# Design review of a minibinder against isopentenyl-diphosphate Delta-isomerase

The target was isopentenyl-diphosphate Delta-isomerase from Gammaproteobacteria.

Target sequence: MSAQIVRPLAADELERTAQRDALEEVIVVDQEDRMLGAAGKLDVHRTGDLHRAFSILVFNADGDLLLQRRADVKYHFAKRWSNTCCGHPRPGESTSMAAGRRLKEEFGIRVPLTERAQLIYRAEDQDSGLIEHEYLHIFHGVYAGVPHPDPAEIGAWRWMGVPVIPRALRVHPEWFTPWFPLLIGRLLTE

Starting binder sequence: MLKFKDKEAQVALIQFATYAFSLLEENGKLKRLKFELYDLKNGKFYEFDLSKEEIEEGEKILKKIE

The two are predicted to dock like this:
């Protein structure tokens, strides 16, 4: 697997990134994606409240998918490979605006994004009690240029042909974030 | 033991087993995982409540599919 390694951050850059992450809020929603309120990102994983999120799949002209490897300093699932970009709209931010903002922040990419699917998933670790519970909006985009990754978020990146991804997931499931197989499964059943 | 008869359920099993394995690797202590997925476009709902042993068995099946 050929990857483009990203320069590590300096210490002051890391501190600014951590402060930003600690202040993050998400939008709590009902099962019809109607806003119920705002909550701290960490708090919702303890309560299991359903909250709005997005995931992005960016393809090049050849149909290869842009993958990221999460930076070493990420809070959880550091060093795991994943789809192009994920995130949460902030209170007052539309999901499409949030997806565009985050793609630019993480990869320096500005392209039209098209929403292709929505799903709700809930995963509870019965031992820790932590809960992932998302109303997930899935966006696609096309980009022919060279990404400019943010080293606070991304440790490496590559283009990967979609036909080989299911085999990579089966042989090395530990290389990937837990949500990546969900996105690939949805993509392949479109 | 997981039993799925149609292609969509087998795809969901692969997705679920991979997801569960990634959580097991991250947490190190995972003994049981409950997972629910609702695909709004297709109206399909998948529910799994699995022990560590069942997660590991699914992963072995996943690695043998080629």
């Amino acid at each position: 697997m050929s990857a483009q390694i990203v320069r590590p951050l300096a210490a002051d850059e890391l501190e600014r990134t951590a402060q930003r992450d600690a202040l993050e809020e998400v939008i709590v929603v009902d099962q019809e994606d109607r806003m119920l309120g705002a909550a701290g990102k960490l708090d919702v994983h303890r309560t299991g409240d359903l909250h709005r999120a997005f995931s992005i799949l960016v393809f090049n002209a050849d149909g290869d998918l842009l993958l990221q490897r999460r930076a070493d300093v990420k809070y959880h699932f550091a060093k795991r490979w994943s789809n192009t970009c994920c995130g949460h709209p902030r209170p007052g931010e539309s999901t499409s605006m949030a997806a565009g903002r985050r793609l630019k922040e993480e990869f320096g990419i500005r392209v039209p994004l098209t929403e292709r699917a929505q799903l709700i998933y809930r995963a509870e670790d019965q031992d820790s009690g932590l809960i992932e519970h998302e109303y997930l909006h899935i966006f696609h985009g096309v980009y022919a240029g060279v990404p400019h990754p943010d080293p606070a978020e991304i440790g490496a990146w590559r283009w990967m042909g979609v036909p080989v991804i299911p085999r990579a997931l089966r042989v090395h499931p530990e290389w990937f974030t837990p949500w990546f197989p969900l996105l690939i499964g949805r993509l392949l059943t479109e | 033991m997981l039993k799925f008869k149609d292609k969509e359920a087998q795809v969901a099993l692969i997705q679920f087993a991979t997801y569960a394995f990634s959580l097991l690797e991250e947490n190190g202590k995972l003994k049981r995982l409950k997972f629910e997925l609702y695909d709004l476009k297709n109206g399909k709902f998948y529910e799994f409540d699995l022990s560590k042993e069942e997660i590991e068995e699914g992963e072995k099946i996943l690695k043998k599919i080629e």

Nothing was measured experimentally; all structures and binding outcomes are computational predictions.

## The binder strand and its surroundings

The binder with K31N/E36Y was predicted to roughly match the running best, at this point the starting design. The substitutions removed a positive charge from a loop and put an aromatic ring in place of an acid on the strand. Neither design could be placed reliably on the target, and the starting sequence was kept.

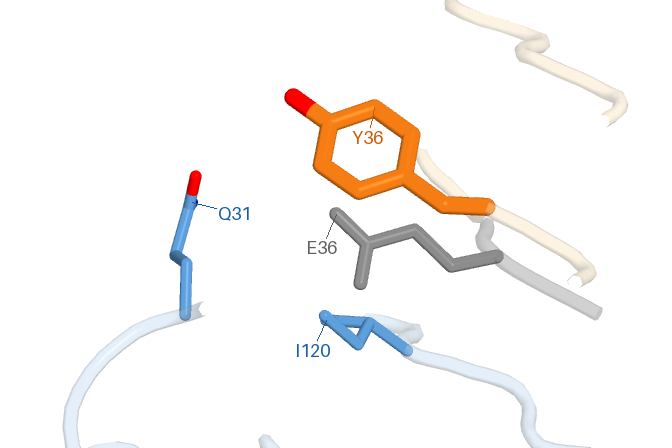
E36Y near target Q31 and I120, with the old binder laid onto the new pose, the old side chain in gray, the new one in orange and target residues in blue. These views use one predicted model apiece and draw its polar contacts as dashes; the discussion ignores those that don't recur across predictions.

E36G/K41R made the binder inferior to the running best in predicted binding. Glycine tends to destabilize strands, a possible cost at position 36, while the loop substitution preserved a positive charge. With no dependable binding mode, contacts could not explain the decline.

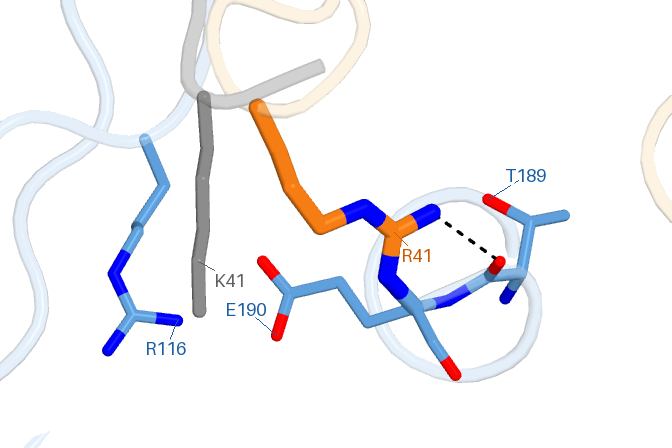
K41R beside target R116, T189 and E190, with the old binder superposed on the new pose.

The computed verdict on L30K/L33N was that binding worsened. Two leucines, in a loop and on the strand, became polar residues. The binder may have needed that hydrophobic surface, but its placement remained uncertain.

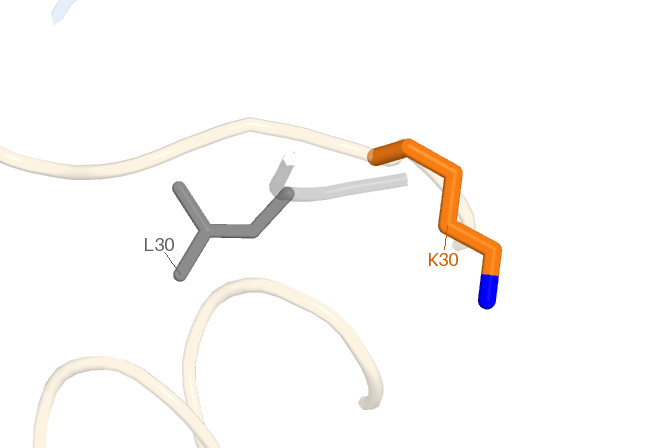
L30K with the old binder laid onto the new pose and no target residue near enough to draw.

The variant with L37F/E66D was predicted to underperform the running best. It enlarged a hydrophobic strand residue and shortened the C-terminal acid. Again there were no trustworthy contacts to interpret.

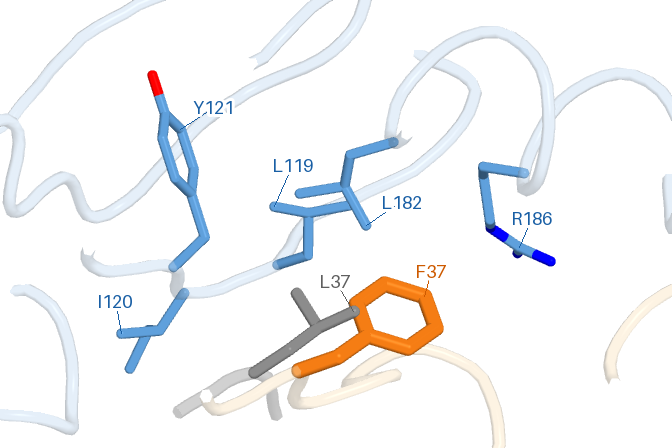
L37F among target L119, I120, Y121, L182 and R186.

In modelled binding, E25Q/L33I made the binder superior to the running best, and both substitutions were carried forward. A defined pose emerged, in which binder Q25 on the first helix rested against target E174, while binder I33 on the strand grazed target A123, E124 and D125. Neutralizing position 25 plausibly relieved repulsion from that glutamate, and β-branched isoleucine suits a strand, though the two effects were not separated. The binder strand paired with a target strand through backbone hydrogen bonds, linking binder K34, E36 and Y38 to target E124, R122 and I120, respectively.

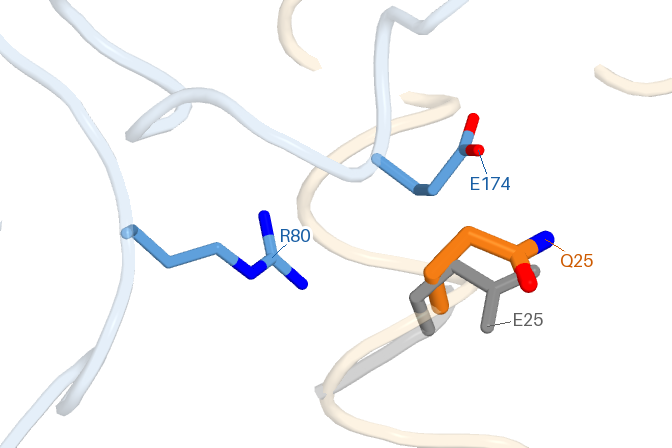
E25Q with target R80 and E174.

For I33M/K41R, predicted binding worsened. The pose became uncertain, leaving no clear successor to the light contacts of binder I33. Binder K41 had lain against target R186 despite their like charges, a mismatch that arginine would not relieve. Losing β-branching at position 33 may also have loosened the strand.

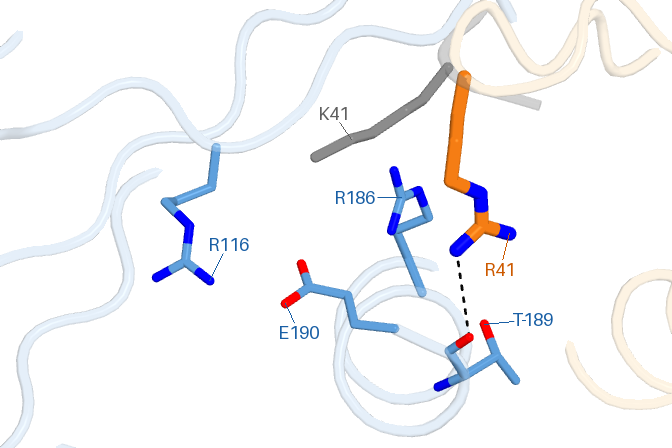
K41R near target R116, R186, T189 and E190.

The binder with K34I/K41E was predicted to fall far short of the running best. Binder K34 had paired with target E124 through its backbone, and binder K41 had sat beside target R186, but the variant had no reliable placement. An acid facing that arginine looked favorable on charge alone, so the contacts did not readily explain the loss. One possibility is that the lysine at position 34 complemented the acidic stretch of target nearby.

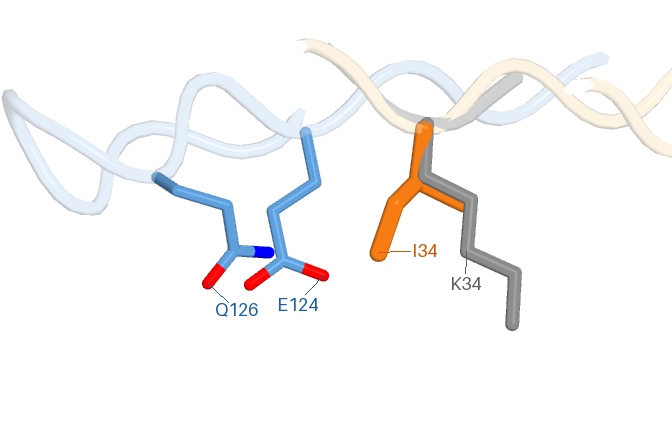
K34I opposite target E124 and Q126.

E36Y/Y38W/E59M gave a binder computed to be superior to the running best, which it replaced. Both strand positions kept their backbone hydrogen bonds. Binder Y36 still lay against target R122 and added a hydrogen bond to target H133, while the larger W38 reached target Q31 as well as I120. On the second helix, binder M59 met target R170 and P173, where the glutamate had made no lasting contact. Binder D39 also gained a contact with target L119 as binder L40 lost one.

The broader packing probably helped, but no single substitution could take the credit. E36Y had brought no clear benefit earlier, alongside K31N in a binder without a settled pose.

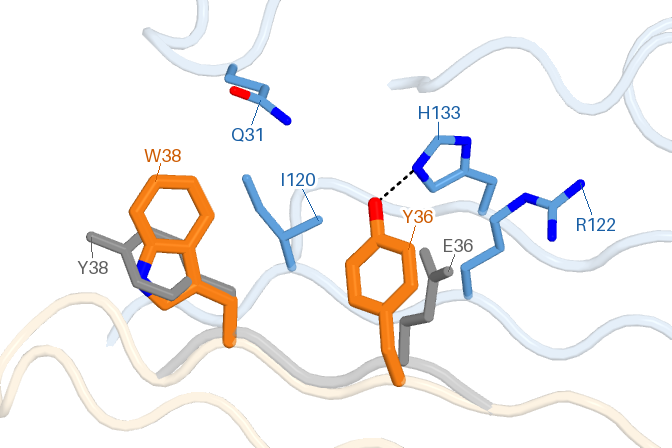
E36Y/Y38W with target Q31, I120, R122 and H133.

## The first helix and its connection to the strand

The verdict on V11F/L30N was weaker predicted binding. On the first helix, binder V11 had touched target G185 and T189, whereas phenylalanine met target P166 and L188. In the loop, binder N30 traded the leucine's contact with target D125 for target Q126 and D127, including a backbone hydrogen bond to the latter. Binder I14 and I65 reached target R170, but binder Y19 lost target Y121, and binder R32 lost its packing and backbone pairing with target Q126. The new contacts apparently did not repay that disruption.

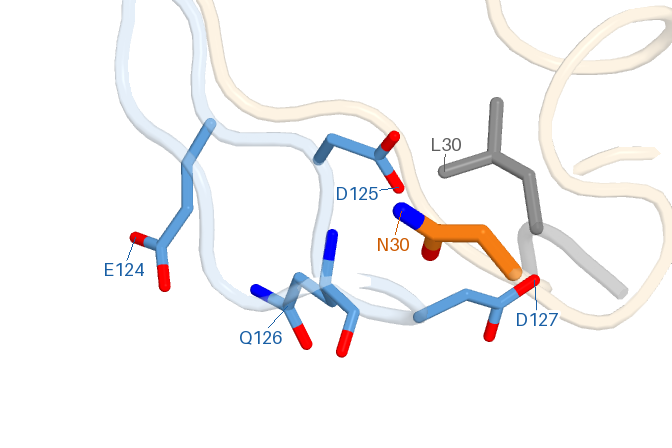
L30N beside target E124, D125, Q126 and D127.

The variant with L30H/F35D/E66L underperformed the running best by a wide margin in the predictions. Binder F35 had occupied a hydrophobic patch formed by target Y121, A123 and L182, binder L30 had touched target D125, and the backbone of binder E66 had hydrogen-bonded to target R170. No dependable pose survived. The cost of burying aspartate in that patch is a likely cause, although the other substitutions may have contributed.

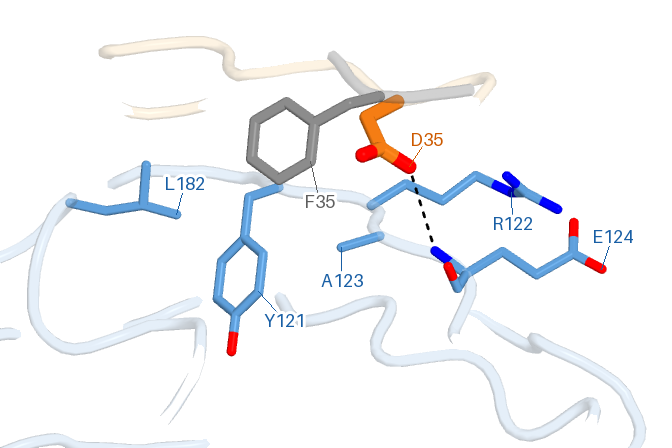
F35D with target Y121, A123, L182 and their neighbors.

In expected binding, L30F/Y36D made the binder far inferior to the running best. Binder F30 kept the contact with target D125 and added target D127. Binder D36 retained its backbone hydrogen bond to target R122 but lost both the packing against that residue and the bond to target H133. This suggested that an opposite charge near the arginine was a poor replacement for a side chain long enough to lie along it.

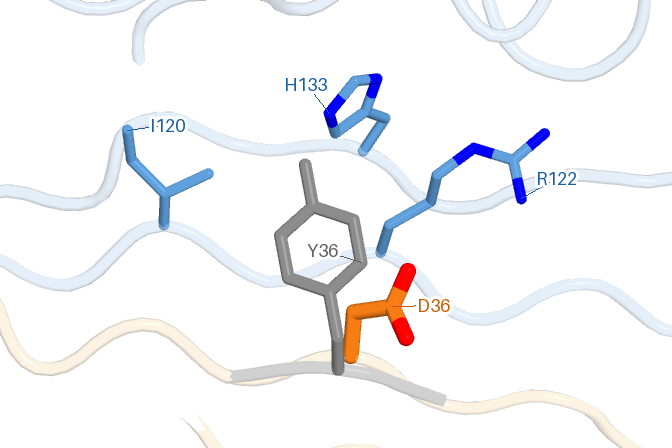
Y36D near target I120, R122 and H133.

With K7F/E26G/L37P, computed binding worsened sharply. Binder K7 had only brushed target L188, but binder E26 had contacted target F77 and formed a salt bridge with target R80, and binder L37 had rested on target L119. The variant could not be placed with confidence. Glycine cannot make that salt bridge, and proline distorts strands and lacks a backbone amide hydrogen, so either could have done the damage.

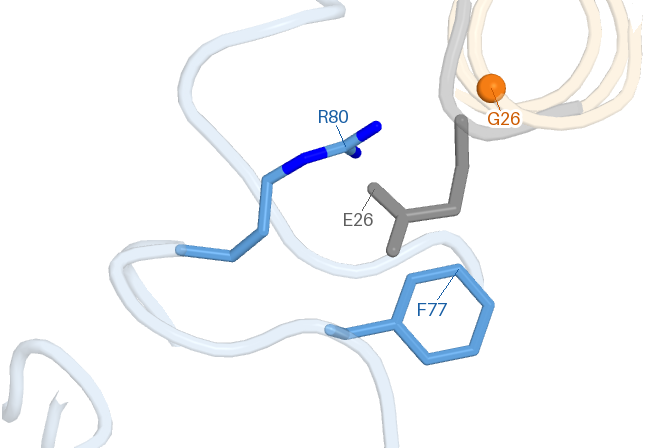
E26G near target F77 and R80, with the variant laid onto the earlier design's pose.

## The helical face and the edge near target R186

The binder with N42T/L62I was predicted to outbind the running best and took its place. Loop position 42 had no persistent target contact before or after. On the second helix, binder L62 had only skimmed target R170, whereas I62 packed against it and made a backbone hydrogen bond to it. Binder V11, I14 and T18 gained contacts with target L188, R170 and L169, respectively, while binder W38 lost target Q31. The helices may have seated more closely.

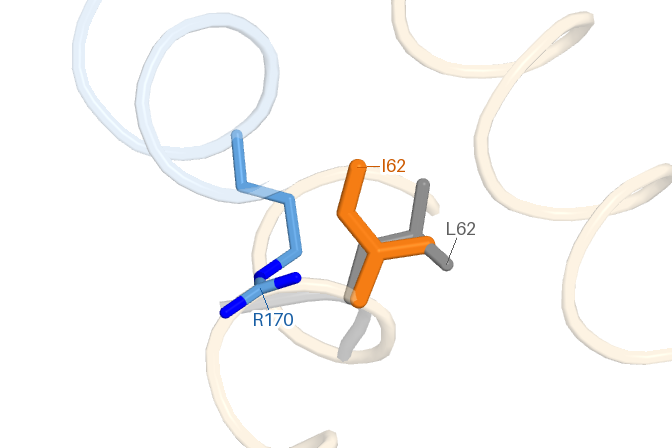
L62I beside target R170.

Q15M/I62L made the binder superior in predicted affinity, and this variant became the running best. Binder M15, on the first helix, kept the glutamine's contacts with target P181 and G185 and added target L182, a nonpolar setting that should suit methionine. The restored binder L62 touched target R170 without the hydrogen bond, suggesting that the bond was dispensable. Binder D39 gained contact with target R186, and binder R32 lost a backbone hydrogen bond to target D127.

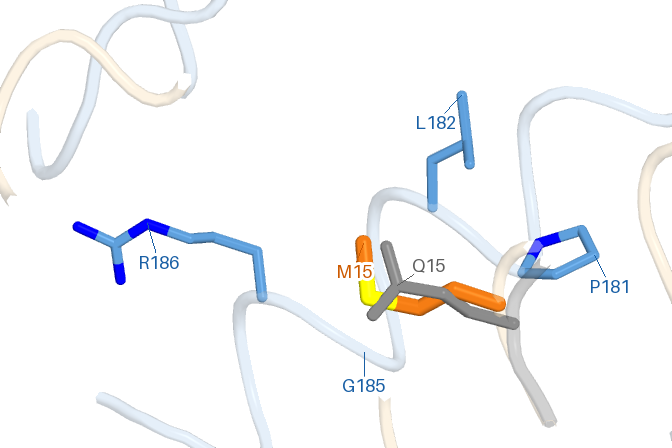
Q15M among target P181, L182, G185 and R186.

For M15Q/T18Y, the modelled verdict was poorer binding. Binder Y18 kept the threonine's contacts with target L169, P173 and P181 and added target R170, while binder W38 and L40 regained target Q31 and L119, respectively. Binder Q15, however, retained only target G185, giving up target P181 and L182. Together with the preceding variant, this pointed to the loss of methionine as the likelier cost.

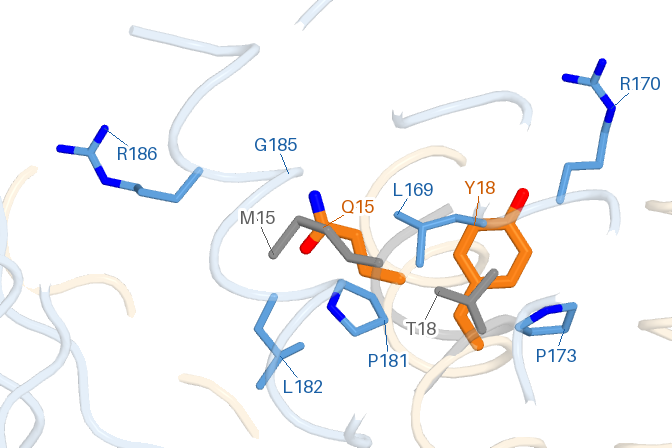
M15Q/T18Y with target L169, R170, P173, P181, L182 and G185.

The variant with L37E/K41G was expected to bind far more weakly than the running best. Binder L37 had nestled against target L119, Y121 and L182, and binder K41 had hydrogen-bonded to the backbone of target R116. Although the like-charge pairing with target R186 was removed, the pose became unreliable. A charge in the hydrophobic patch and a looser loop without its hydrogen bond were both plausible causes.

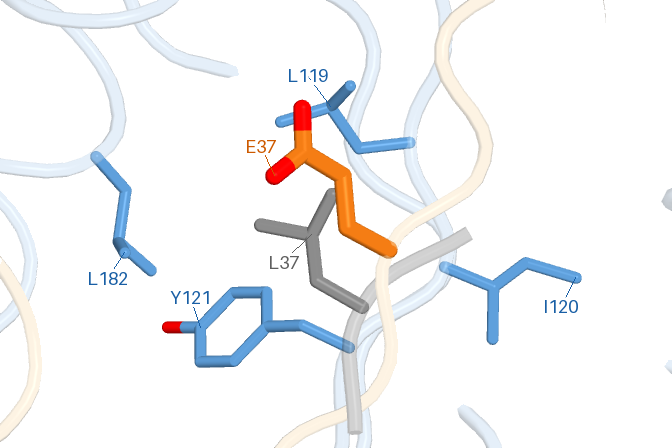
L37E near target L119, I120, Y121 and L182, with the variant superposed on the earlier design's pose.

In predicted binding, V11L/A17I/T18Y made the binder superior to the running best, and these first-helix substitutions were kept. Binder Y18 again added target R170 to the threonine's contacts, this time with binder M15 present. Binder L11 kept target G185 but lost T189, and position 17 made no consistent target contact as either residue. Binder W38 regained target Q31, while binder M15 and F16 lost target L182. The tyrosine's wider coverage may have helped, as may packing within the binder, but the contacts did not settle which.

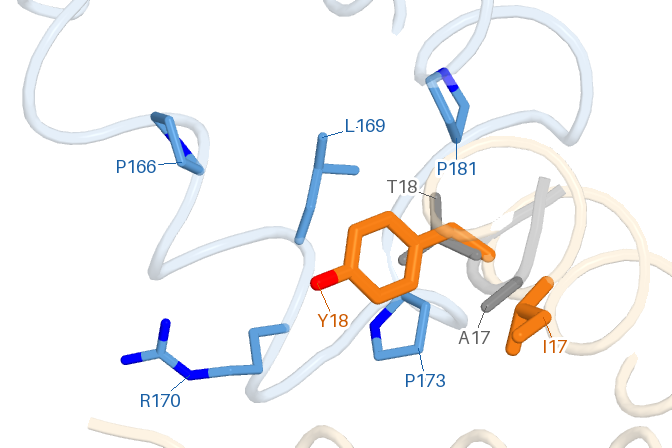
A17I/T18Y with target P166, L169, R170, P173 and P181.

## The whole interface

That last variant was the best overall and was predicted to bind far better than the starting design, with a confidently modelled interface. It carried V11L/Q15M/A17I/T18Y/E25Q/L33I/E36Y/Y38W/N42T/E59M.

Final binder sequence: MLKFKDKEAQLALIMFIYYAFSLLQENGKLKRIKFYLWDLKTGKFYEFDLSKEEIEEGMKILKKIE

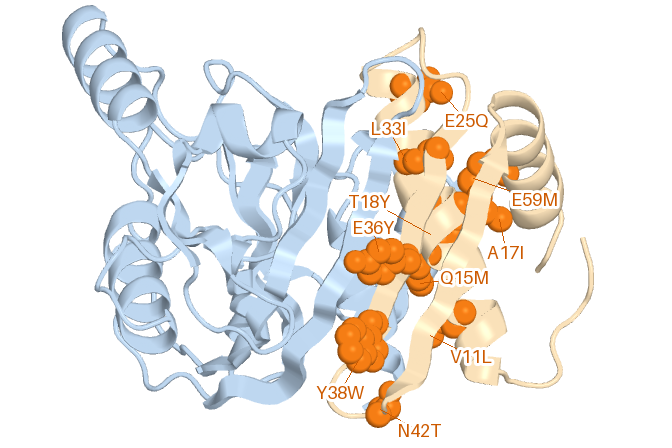
The final complex, with the target in pale blue, the binder in pale orange and side chains that differ from the start as orange spheres.

The predictions favor a binder that extends the target's sheet, pairing the backbones of binder R32, K34, Y36, W38 and L40 with target Q126, E124, R122, I120 and Q118. Along that strand they favor isoleucine at 33, aromatic side chains at 36 and 38, and hydrophobic F35 and L37 over target L119, Y121, A123 and L182. Acids at binder positions 26 and 39 supply salt bridges to target R80 and R186.

On the helices, the favored arrangement has methionine at 15 against target P181 and G185, and neutral glutamine at 25 beside target E174. Binder Y18, F21 and M59 gather around target P173, with Y18 favored only in the company of L11, M15 and I17. Binder Y19 spans target Y121, A123, P178, W179 and L182, and binder S22 hydrogen-bonds to target R80 and F176, though neither was varied.

The predictions disfavor acids at binder positions 35 and 37, aspartate at 36, glycine or proline in the strand, and loss of the acid at 26. Every variant that replaced binder L30, K34, L37 or K41 also fared worse. Because substitutions always came in combination, each of these preferences remains an inference.